Interviewer: How does an antibody grip a surface where exposed tryptophans and a phenylalanine lie among charged side chains?

Designer: It has to cover the greasy rings while leaving the charges solvated or paired. That is the problem posed by this fervidolysin-like N-terminal prodomain domain-containing protein from the Parcubacteria group. All structures and binding changes here are computed, with no measurement to confirm them.

Interviewer: The target is: MPTPNGWVSGDVIIFFKKNISEERIKTIISEFWLQIVSSPESPGGMYWLEVPPGTEQEWISRLNNLAEVDQAYPNKYLEEQ

The starting antibody Fv is: VH: EVQLQQSGPELVKPGASVKMSCKASGYTSTIHQYHWNKQSHGKSLEWIGYIIQLIDMTGYNHKFKGKATLTVDKSSSTAYMDVRTLTSEDSAVYYCGRGESWAFAYWGQGTTLTVSS VL: DVLMTQTPLSLPVSLGDQASISCRSSQTVLSKIGISFLEWYLQKPGQSPKLLIYKASNRASGVPDRFSGSGSGTDFTLKISRVEAEDLGVYYCFQIRFLPYTFGGGTKLEIK

Modelled complex:
Amino acid sequence: MPTPNGWVSGDVIIFFKKNISEERIKTIISEFWLQIVSSPESPGGMYWLEVPPGTEQEWISRLNNLAEVDQAYPNKYLEEQ
Amino acid sequence: EVQLQQSGPELVKPGASVKMSCKASGYTSTIHQYHWNKQSHGKSLEWIGYIIQLIDMTGYNHKFKGKATLTVDKSSSTAYMDVRTLTSEDSAVYYCGRGESWAFAYWGQGTTLTVSS
Amino acid sequence: DVLMTQTPLSLPVSLGDQASISCRSSQTVLSKIGISFLEWYLQKPGQSPKLLIYKASNRASGVPDRFSGSGSGTDFTLKISRVEAEDLGVYYCFQIRFLPYTFGGGTKLEIK
């Protein structure tokens, strides 16, 4: 079920800074008890994370303040596709 | 080896507050995720909440919102739980647990709280 | 809240018996990639709980291979192939997919 804002429940989209290794990224995510649903093929690409449903906004807010993170934002339902 | 040392037993009167501590040593992770659990005598465990030191993030079981407050002192690697407006229903053993790779791999010895009228 | 129901509440055994403990969740604890966020803990008398199994089937470090976890989604089982005296105590299942994280009511493994 989507959230009231049209966000996909339990999803966070995140980009890490390009100089952060894949190994470090996986360690950070694991230590936060978050799950990688999909990872990019190229450095600096998109990670799709699973968080506990209902915690998306708090995780996005806190992850955006982390030095290794470029940007985190919600996964929104696409209008057509 | 990670060790969690909790503060000693507390005997308090109804209406008071208590602040208990959980000091970590030997920790190898930079994130420092602490969880707290309650166990009333002879009963199951009940998850209270977590605090993640690195990003100063907390999550609470709604049953404990307003009742418990979680904090951490980064310089001493000590997590704290403040339990307010105590009643006899708060009498329990309280455990801190330290999250590492998806589980409570490390538990403190427990702090016994007795609320006596 | 996700309700975790354990059966039986008490499981009397003889040493050397196989033991089987069930845990059922009121909602699936299966992640989007098919991992079950379900753990098992043992609490011996007078002690803190100890992690046995995480992600439904992975044994924690130092846990003997006579312990095995199985199941997915909503139905989970912990098996002990040959019960030893050190295995006695209360077993708890625990889910970490949904806040609040919730424990089962416990299963006491005790001598017949």

Numbering is sequential along each chain. Antibody residues are marked heavy or light, and the rest are the target's. What do heavy p.Ser101Thr and light p.Tyr101Phe do?

Designer: The mutant underperforms in silico. Heavy position 101, in CDR-H3, still only grazes Ser30 and Trp33, while light position 101, in CDR-L3, loses its hydroxyl and its faint contact with Trp33 and Pro52.

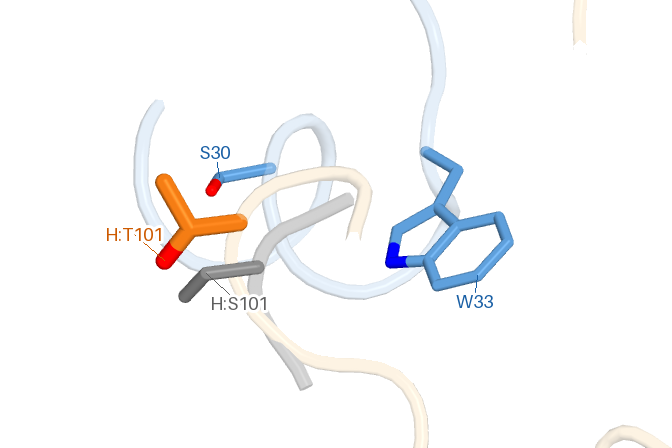
Heavy p.Ser101Thr near Ser30 and Trp33, with the old side chain gray, the new one orange and target residues blue. Throughout, dashed lines are the polar contacts of just the one model drawn; the text counts only contacts that most of the models share.

Interviewer: And heavy p.Ile31Lys with light p.Ile96Trp?

Designer: They are far inferior by the score. The heavy isoleucine rests against Glu31 and Phe32, the light one against Trp33. The mutant cannot be placed reliably, so its contacts are unknown.

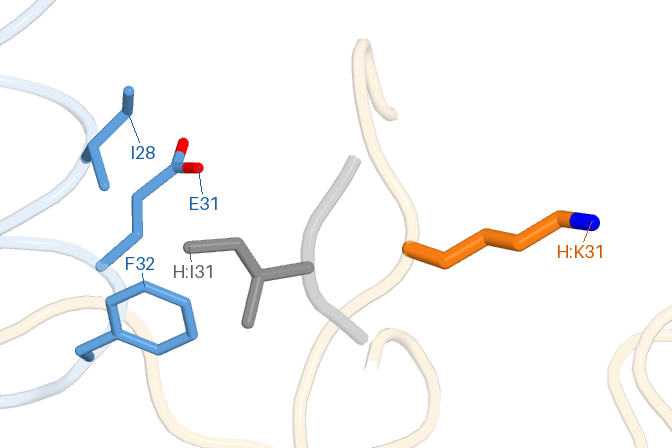
Heavy p.Ile31Lys, laid onto the earlier pose, near Ile28, Glu31 and Phe32.

Interviewer: What about heavy p.Ile55Asp, p.Glu100Val, p.Ser101Met and p.Ala103Phe?

Designer: They are predicted to diminish binding greatly, and no dependable pose emerges. The original CDR-H3 residues only skim the target, but heavy Ile55 in CDR-H2 nestles among Phe32, Trp59, Arg62 and Leu66. Burying a carboxylate there is plausibly costly.

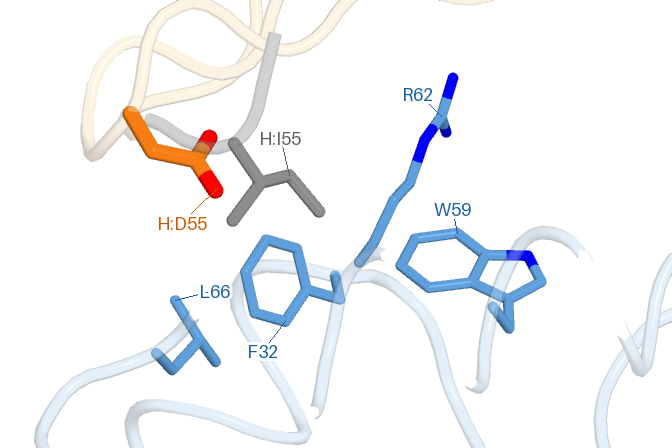
Heavy p.Ile55Asp with Phe32, Trp59, Arg62 and Leu66.

Interviewer: Heavy p.Thr30Glu with light p.Phe37Leu?

Designer: This pair outperforms the start in silico and becomes the working design. Heavy Glu30 in CDR-H1 forms a salt bridge with Arg24, despite nearby Glu68, and light Leu37 fits more closely against Gln35. Either could outweigh the contacts lost elsewhere.

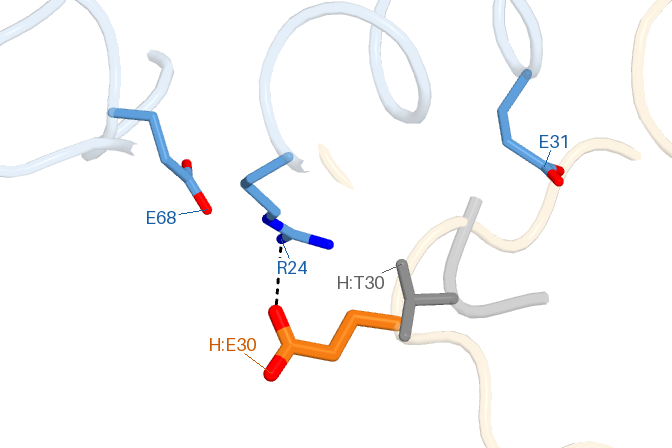
Heavy p.Thr30Glu with Arg24, Glu31 and Glu68.

Interviewer: On that background, heavy p.Asp56Ile and p.Ser101Gly, with light p.Phe94Tyr and p.Tyr101Asn?

Designer: They are computed to be strongly unfavorable. Heavy Gly101 gains a backbone hydrogen bond to Trp33, but light positions 94, 96 and 101 all release that residue, probably leaving its ring less covered.

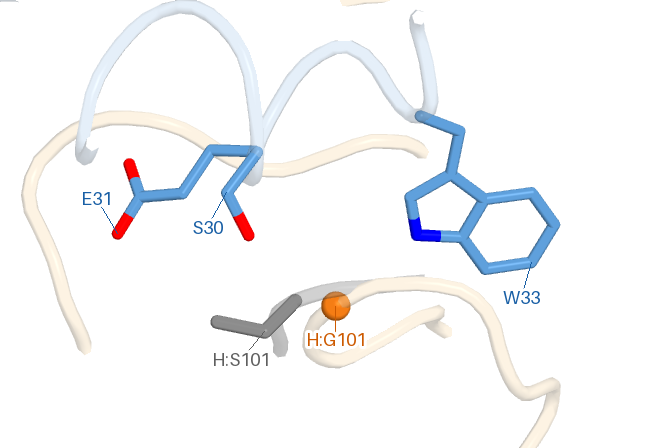
Heavy p.Ser101Gly with Ser30, Glu31 and Trp33.

Interviewer: Heavy p.Ile31Val, p.Asp56Ser and p.Phe104Asp, plus light p.Lys32Arg?

Designer: That mutant badly underperforms in silico. Heavy position 104 loses its aromatic contact with Trp33, and heavy position 31 leaves the target's helix. Light Arg32 keeps the salt bridge to Asp11 but lacks the lysine's close packing and hydrogen bond to the Ser9 backbone.

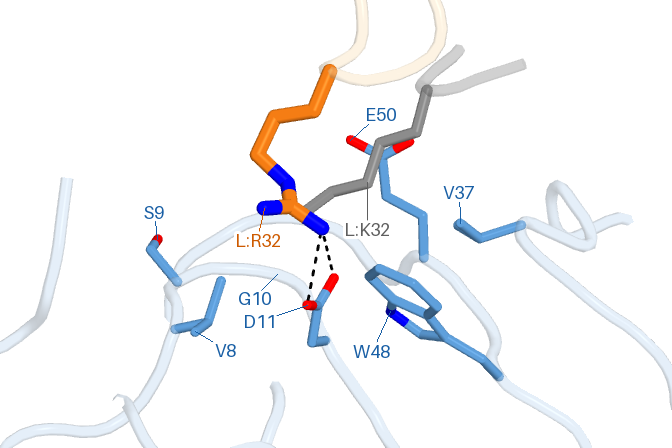
Light p.Lys32Arg with Ser9, Asp11, Val37 and Glu50.

Interviewer: Heavy p.Tyr50Gly and p.Gly99Ser, with light p.Ile33Met and p.Phe98Tyr?

Designer: The result is inferior by the score. The light replacements keep their partners, Val37 and Pro53, and heavy Ser99 reaches Trp33. Removing the heavy Tyr50 ring near Trp59 may cost structural support, though the contacts don't settle it.

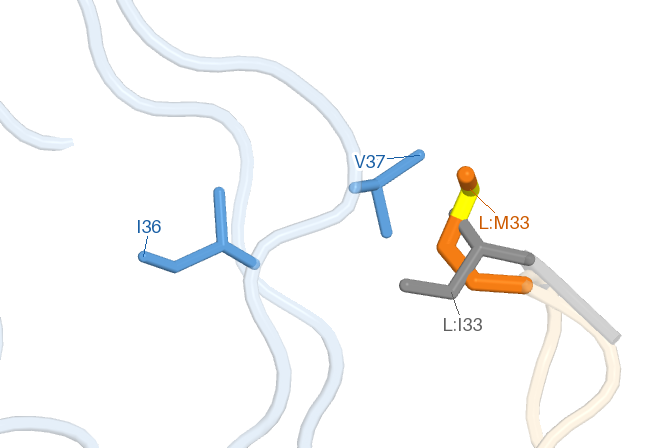
Light p.Ile33Met beside Ile36 and Val37.

Interviewer: Heavy p.Gln33Asn, p.Glu100His and p.Trp102Asp, with light p.Arg97Lys?

Designer: These are predicted to boost binding, and all are carried forward. The contacts don't explain why. Heavy Asn33 retains the hydrogen bond to the Glu31 backbone, but heavy Asp102 gives up packing against Ser30 and Gln35, and light Lys97 loses the Glu50 salt bridge.

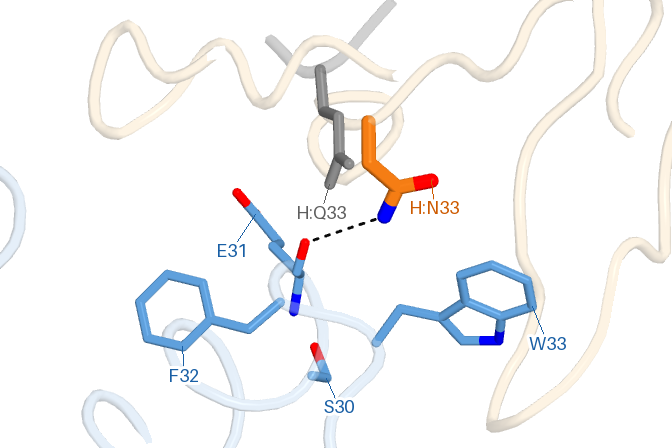
Heavy p.Gln33Asn with Glu31, Phe32 and Trp33.

Interviewer: Heavy p.Asn33Tyr and p.Tyr50Leu, with light p.Leu37Ile and p.Ile96Phe?

Designer: By the score, they are far inferior. Both new rings meet Trp33, but the hydrogen bond to the Glu31 backbone disappears, as does light position 37's contact with Gln35. Added bulk apparently fails to compensate.

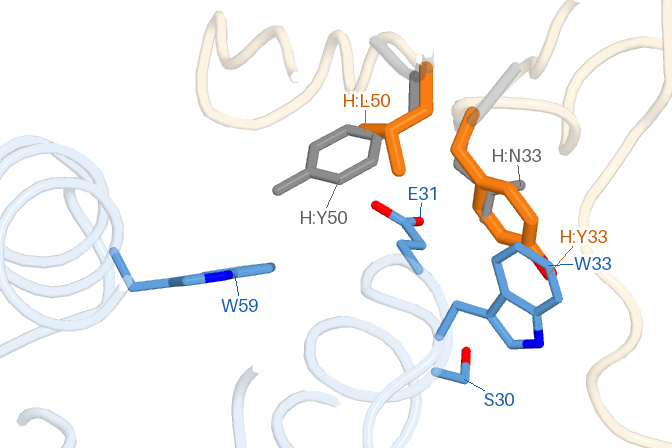
Heavy p.Asn33Tyr and p.Tyr50Leu with Glu31, Trp33 and Trp59.

Interviewer: Heavy p.Ser101Leu, with light p.Ser31Asn, p.Phe94Tyr and p.Tyr101Arg?

Designer: The combination is computed to be unfavorable. Heavy Leu101 lies along Trp33, Leu34 and Gln35, but light Leu37 loses Gln35. Light Arg101 finds no target partner, perhaps stranding a charge near hydrophobic surface.

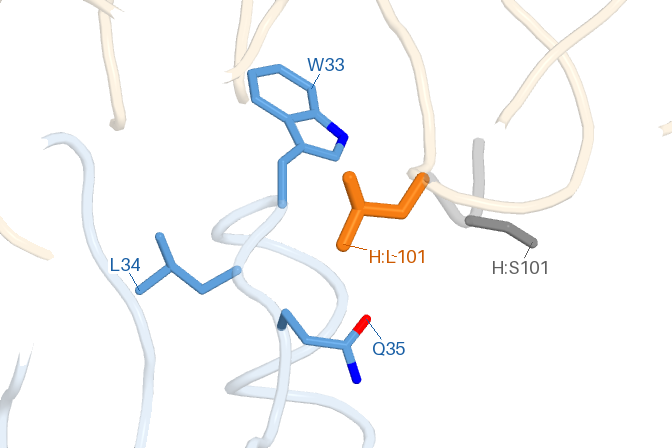
Heavy p.Ser101Leu with Trp33, Leu34 and Gln35.

Interviewer: How about heavy p.Asp102Pro and light p.Tyr101Trp?

Designer: They underperform in silico. Heavy position 102 stays off the target, while light position 101 trades a glancing contact with Pro52 for packing against Trp33. The contacts offer no clear cause.

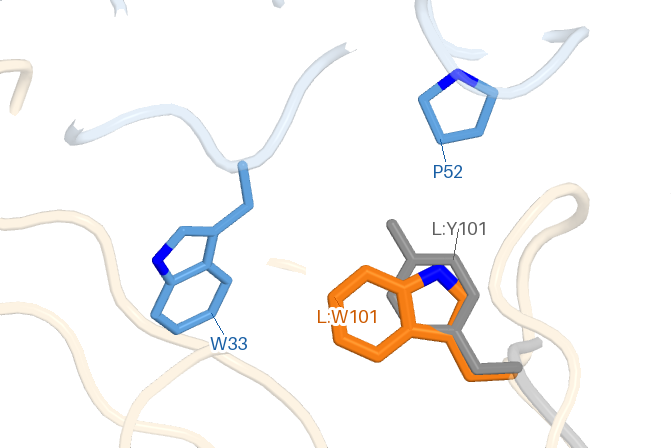
Light p.Tyr101Trp with Trp33 and Pro52.

Interviewer: Heavy p.His32Asn and p.Ala103Lys, with light p.Leu30Gln and p.Ile96Tyr?

Designer: The mutant is about level by the score, so the working design stays. Heavy Asn32 settles against Glu31 and light Tyr96 against Trp33, without evident net benefit. The other two remain out of contact.

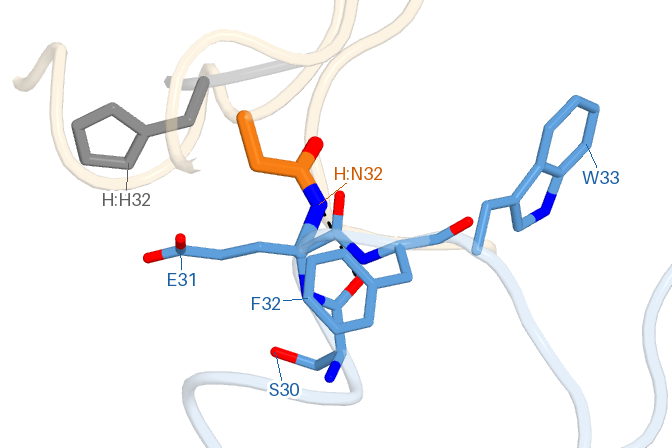
Heavy p.His32Asn with Glu31, Phe32 and Trp33.

Interviewer: Heavy p.Asp56Tyr with light p.Ser31Lys?

Designer: They are predicted to diminish binding sharply. Heavy position 56 keeps its backbone hydrogen bond to Arg62. Light Lys31 moves onto Gln35 and Glu50 while light Lys32 loses Gly10 and Val37, so the adjacent lysines may compete.

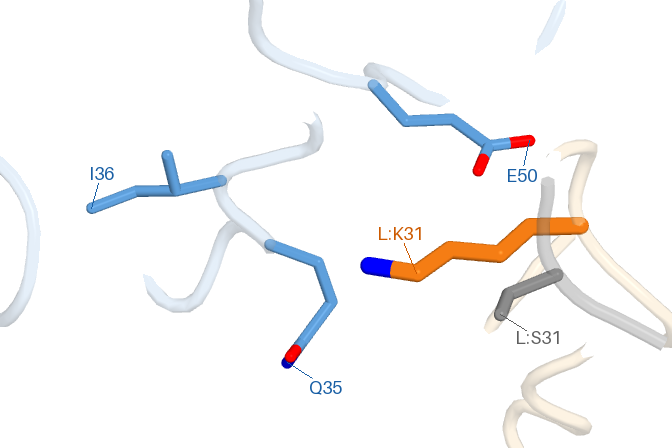
Light p.Ser31Lys with Gln35, Ile36 and Glu50.

Interviewer: And heavy p.Asp102Phe with light p.Phe98Leu?

Designer: That pair is inferior by the score. Heavy Phe102 gains Trp33, Leu34 and Gln35, light Leu98 still meets Pro53, and light Lys97 pairs with Glu50. These richer contacts leave the decline unexplained.

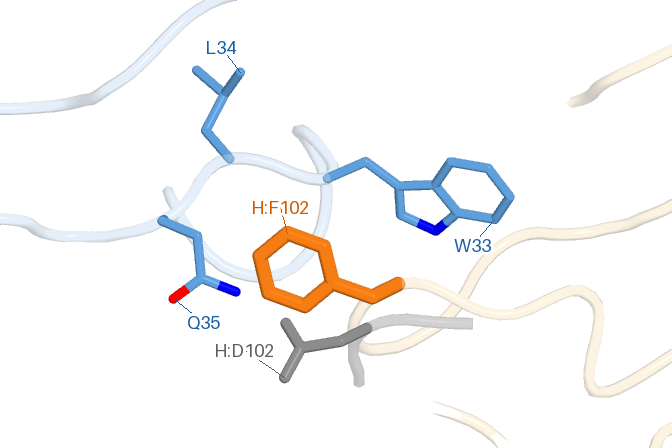
Heavy p.Asp102Phe with Trp33, Leu34 and Gln35.

Interviewer: Heavy p.Glu30His, p.Tyr50His and p.Asp102Thr, plus light p.Lys32His?

Designer: They are computed to be highly unfavorable. Heavy His30 picks up Thr27, but light His32 replaces the Asp11 salt bridge with a hydrogen bond and loses Gly10 and Val37. A short, mostly neutral histidine probably suits this acidic patch poorly.

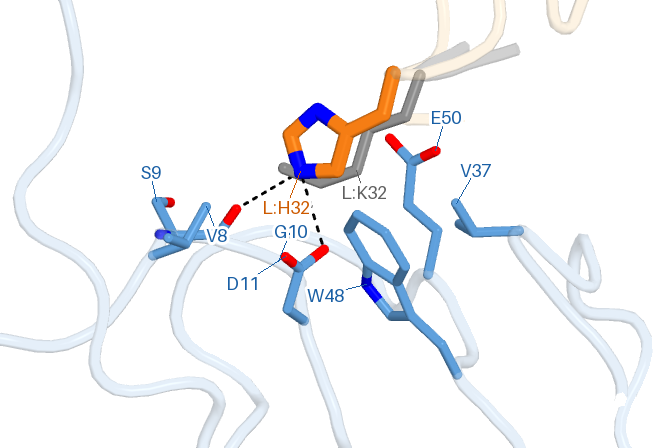
Light p.Lys32His with Gly10, Asp11, Val37 and Glu50.

Interviewer: Heavy p.Ala103Asp, with light p.Lys32Arg, p.Ile33Thr and p.Lys97Ser?

Designer: In silico, this underperforms by a wide margin. Light Thr33 adds a hydrogen bond to Glu50, yet light Arg32 again loses Ser9, Gly10 and Val37 while keeping Asp11. That suggests shape matters there as well as charge.

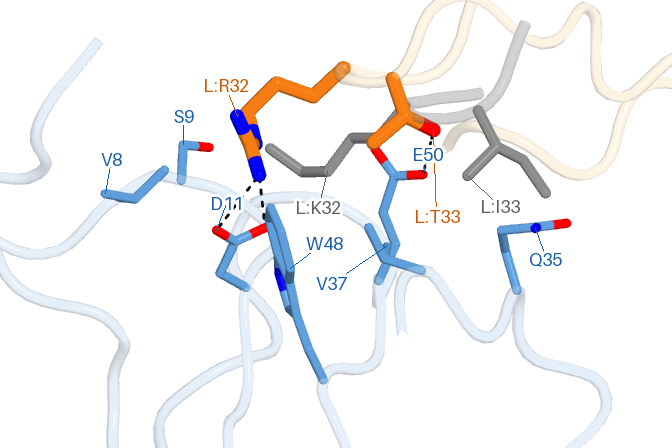
Light p.Lys32Arg and p.Ile33Thr with Ser9, Asp11, Val37 and Glu50.

Interviewer: Heavy p.His32Gln, p.Gly99Val and p.Ala103Lys, with light p.Ile96Tyr?

Designer: This mutant is superior by the score and becomes the working design. Heavy Val99 presses against Glu31 and Trp33 where glycine offers no side chain, light Tyr96 covers Trp33, and heavy His100 hydrogen-bonds to Glu31. Heavy Lys103 and light Tyr96 also occur in the earlier level mutant, which points toward the valine without isolating it.

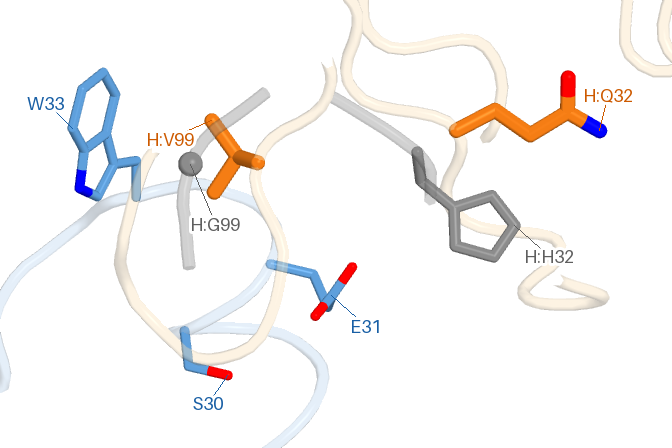
Heavy p.Gly99Val and p.His32Gln with Ser30, Glu31 and Trp33.

Interviewer: Heavy p.Ile31Val and p.Phe104Leu?

Designer: Predicted binding is essentially unchanged, and neither is kept. Heavy Val31 loses Thr27 and Ile28 but holds Glu31 and Phe32, and heavy Leu104 still meets Trp33. Smaller hydrophobic residues seem tolerated here.

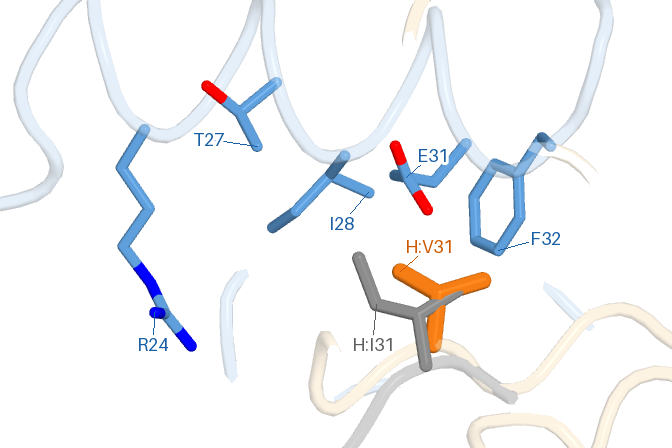
Heavy p.Ile31Val with Thr27, Ile28, Glu31 and Phe32.

Interviewer: Which design comes out best overall?

Designer: The one combining heavy p.Thr30Glu, p.His32Gln, p.Gln33Asn, p.Gly99Val, p.Glu100His, p.Trp102Asp and p.Ala103Lys with light p.Phe37Leu, p.Ile96Tyr and p.Arg97Lys. It far outperforms the start in silico, with a confidently modelled interface.

Its sequence is: VH: EVQLQQSGPELVKPGASVKMSCKASGYTSEIQNYHWNKQSHGKSLEWIGYIIQLIDMTGYNHKFKGKATLTVDKSSSTAYMDVRTLTSEDSAVYYCGRVHSDKFAYWGQGTTLTVSS VL: DVLMTQTPLSLPVSLGDQASISCRSSQTVLSKIGISLLEWYLQKPGQSPKLLIYKASNRASGVPDRFSGSGSGTDFTLKISRVEAEDLGVYYCFQYKFLPYTFGGGTKLEIK

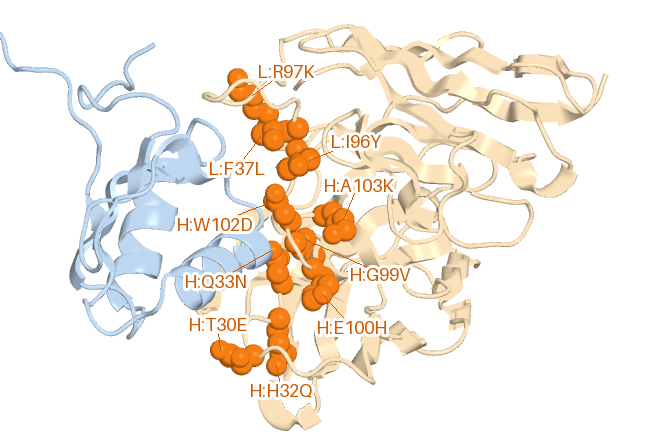
The final complex, with the target pale blue, the antibody pale orange and side chains that differ from the start as orange spheres.

Interviewer: So what does this target want from a binder?

Designer: The predictions favor enclosing Trp33 with hydrophobic and aromatic side chains: heavy Val99 and Phe104, and light Phe94, Tyr96 and Tyr101. They favor nonpolar residues at heavy positions 52, 54, 55 and 57 over the patch formed by Phe32, Trp59 and Leu66, and another at heavy position 31.

The preferred polar anchors are light Lys32 at Asp11 and Ser9, a hydrogen bond from heavy position 33 to the Glu31 backbone, and possibly heavy Glu30 near Arg24.

The predictions discourage aspartate at heavy positions 55 and 104. Every mutant replacing light Lys32 or Tyr101, or heavy Tyr50, Asp56 or Ser101, also underperforms, although always alongside other mutations. Larger side chains and extra contacts alone do not reliably improve predicted binding.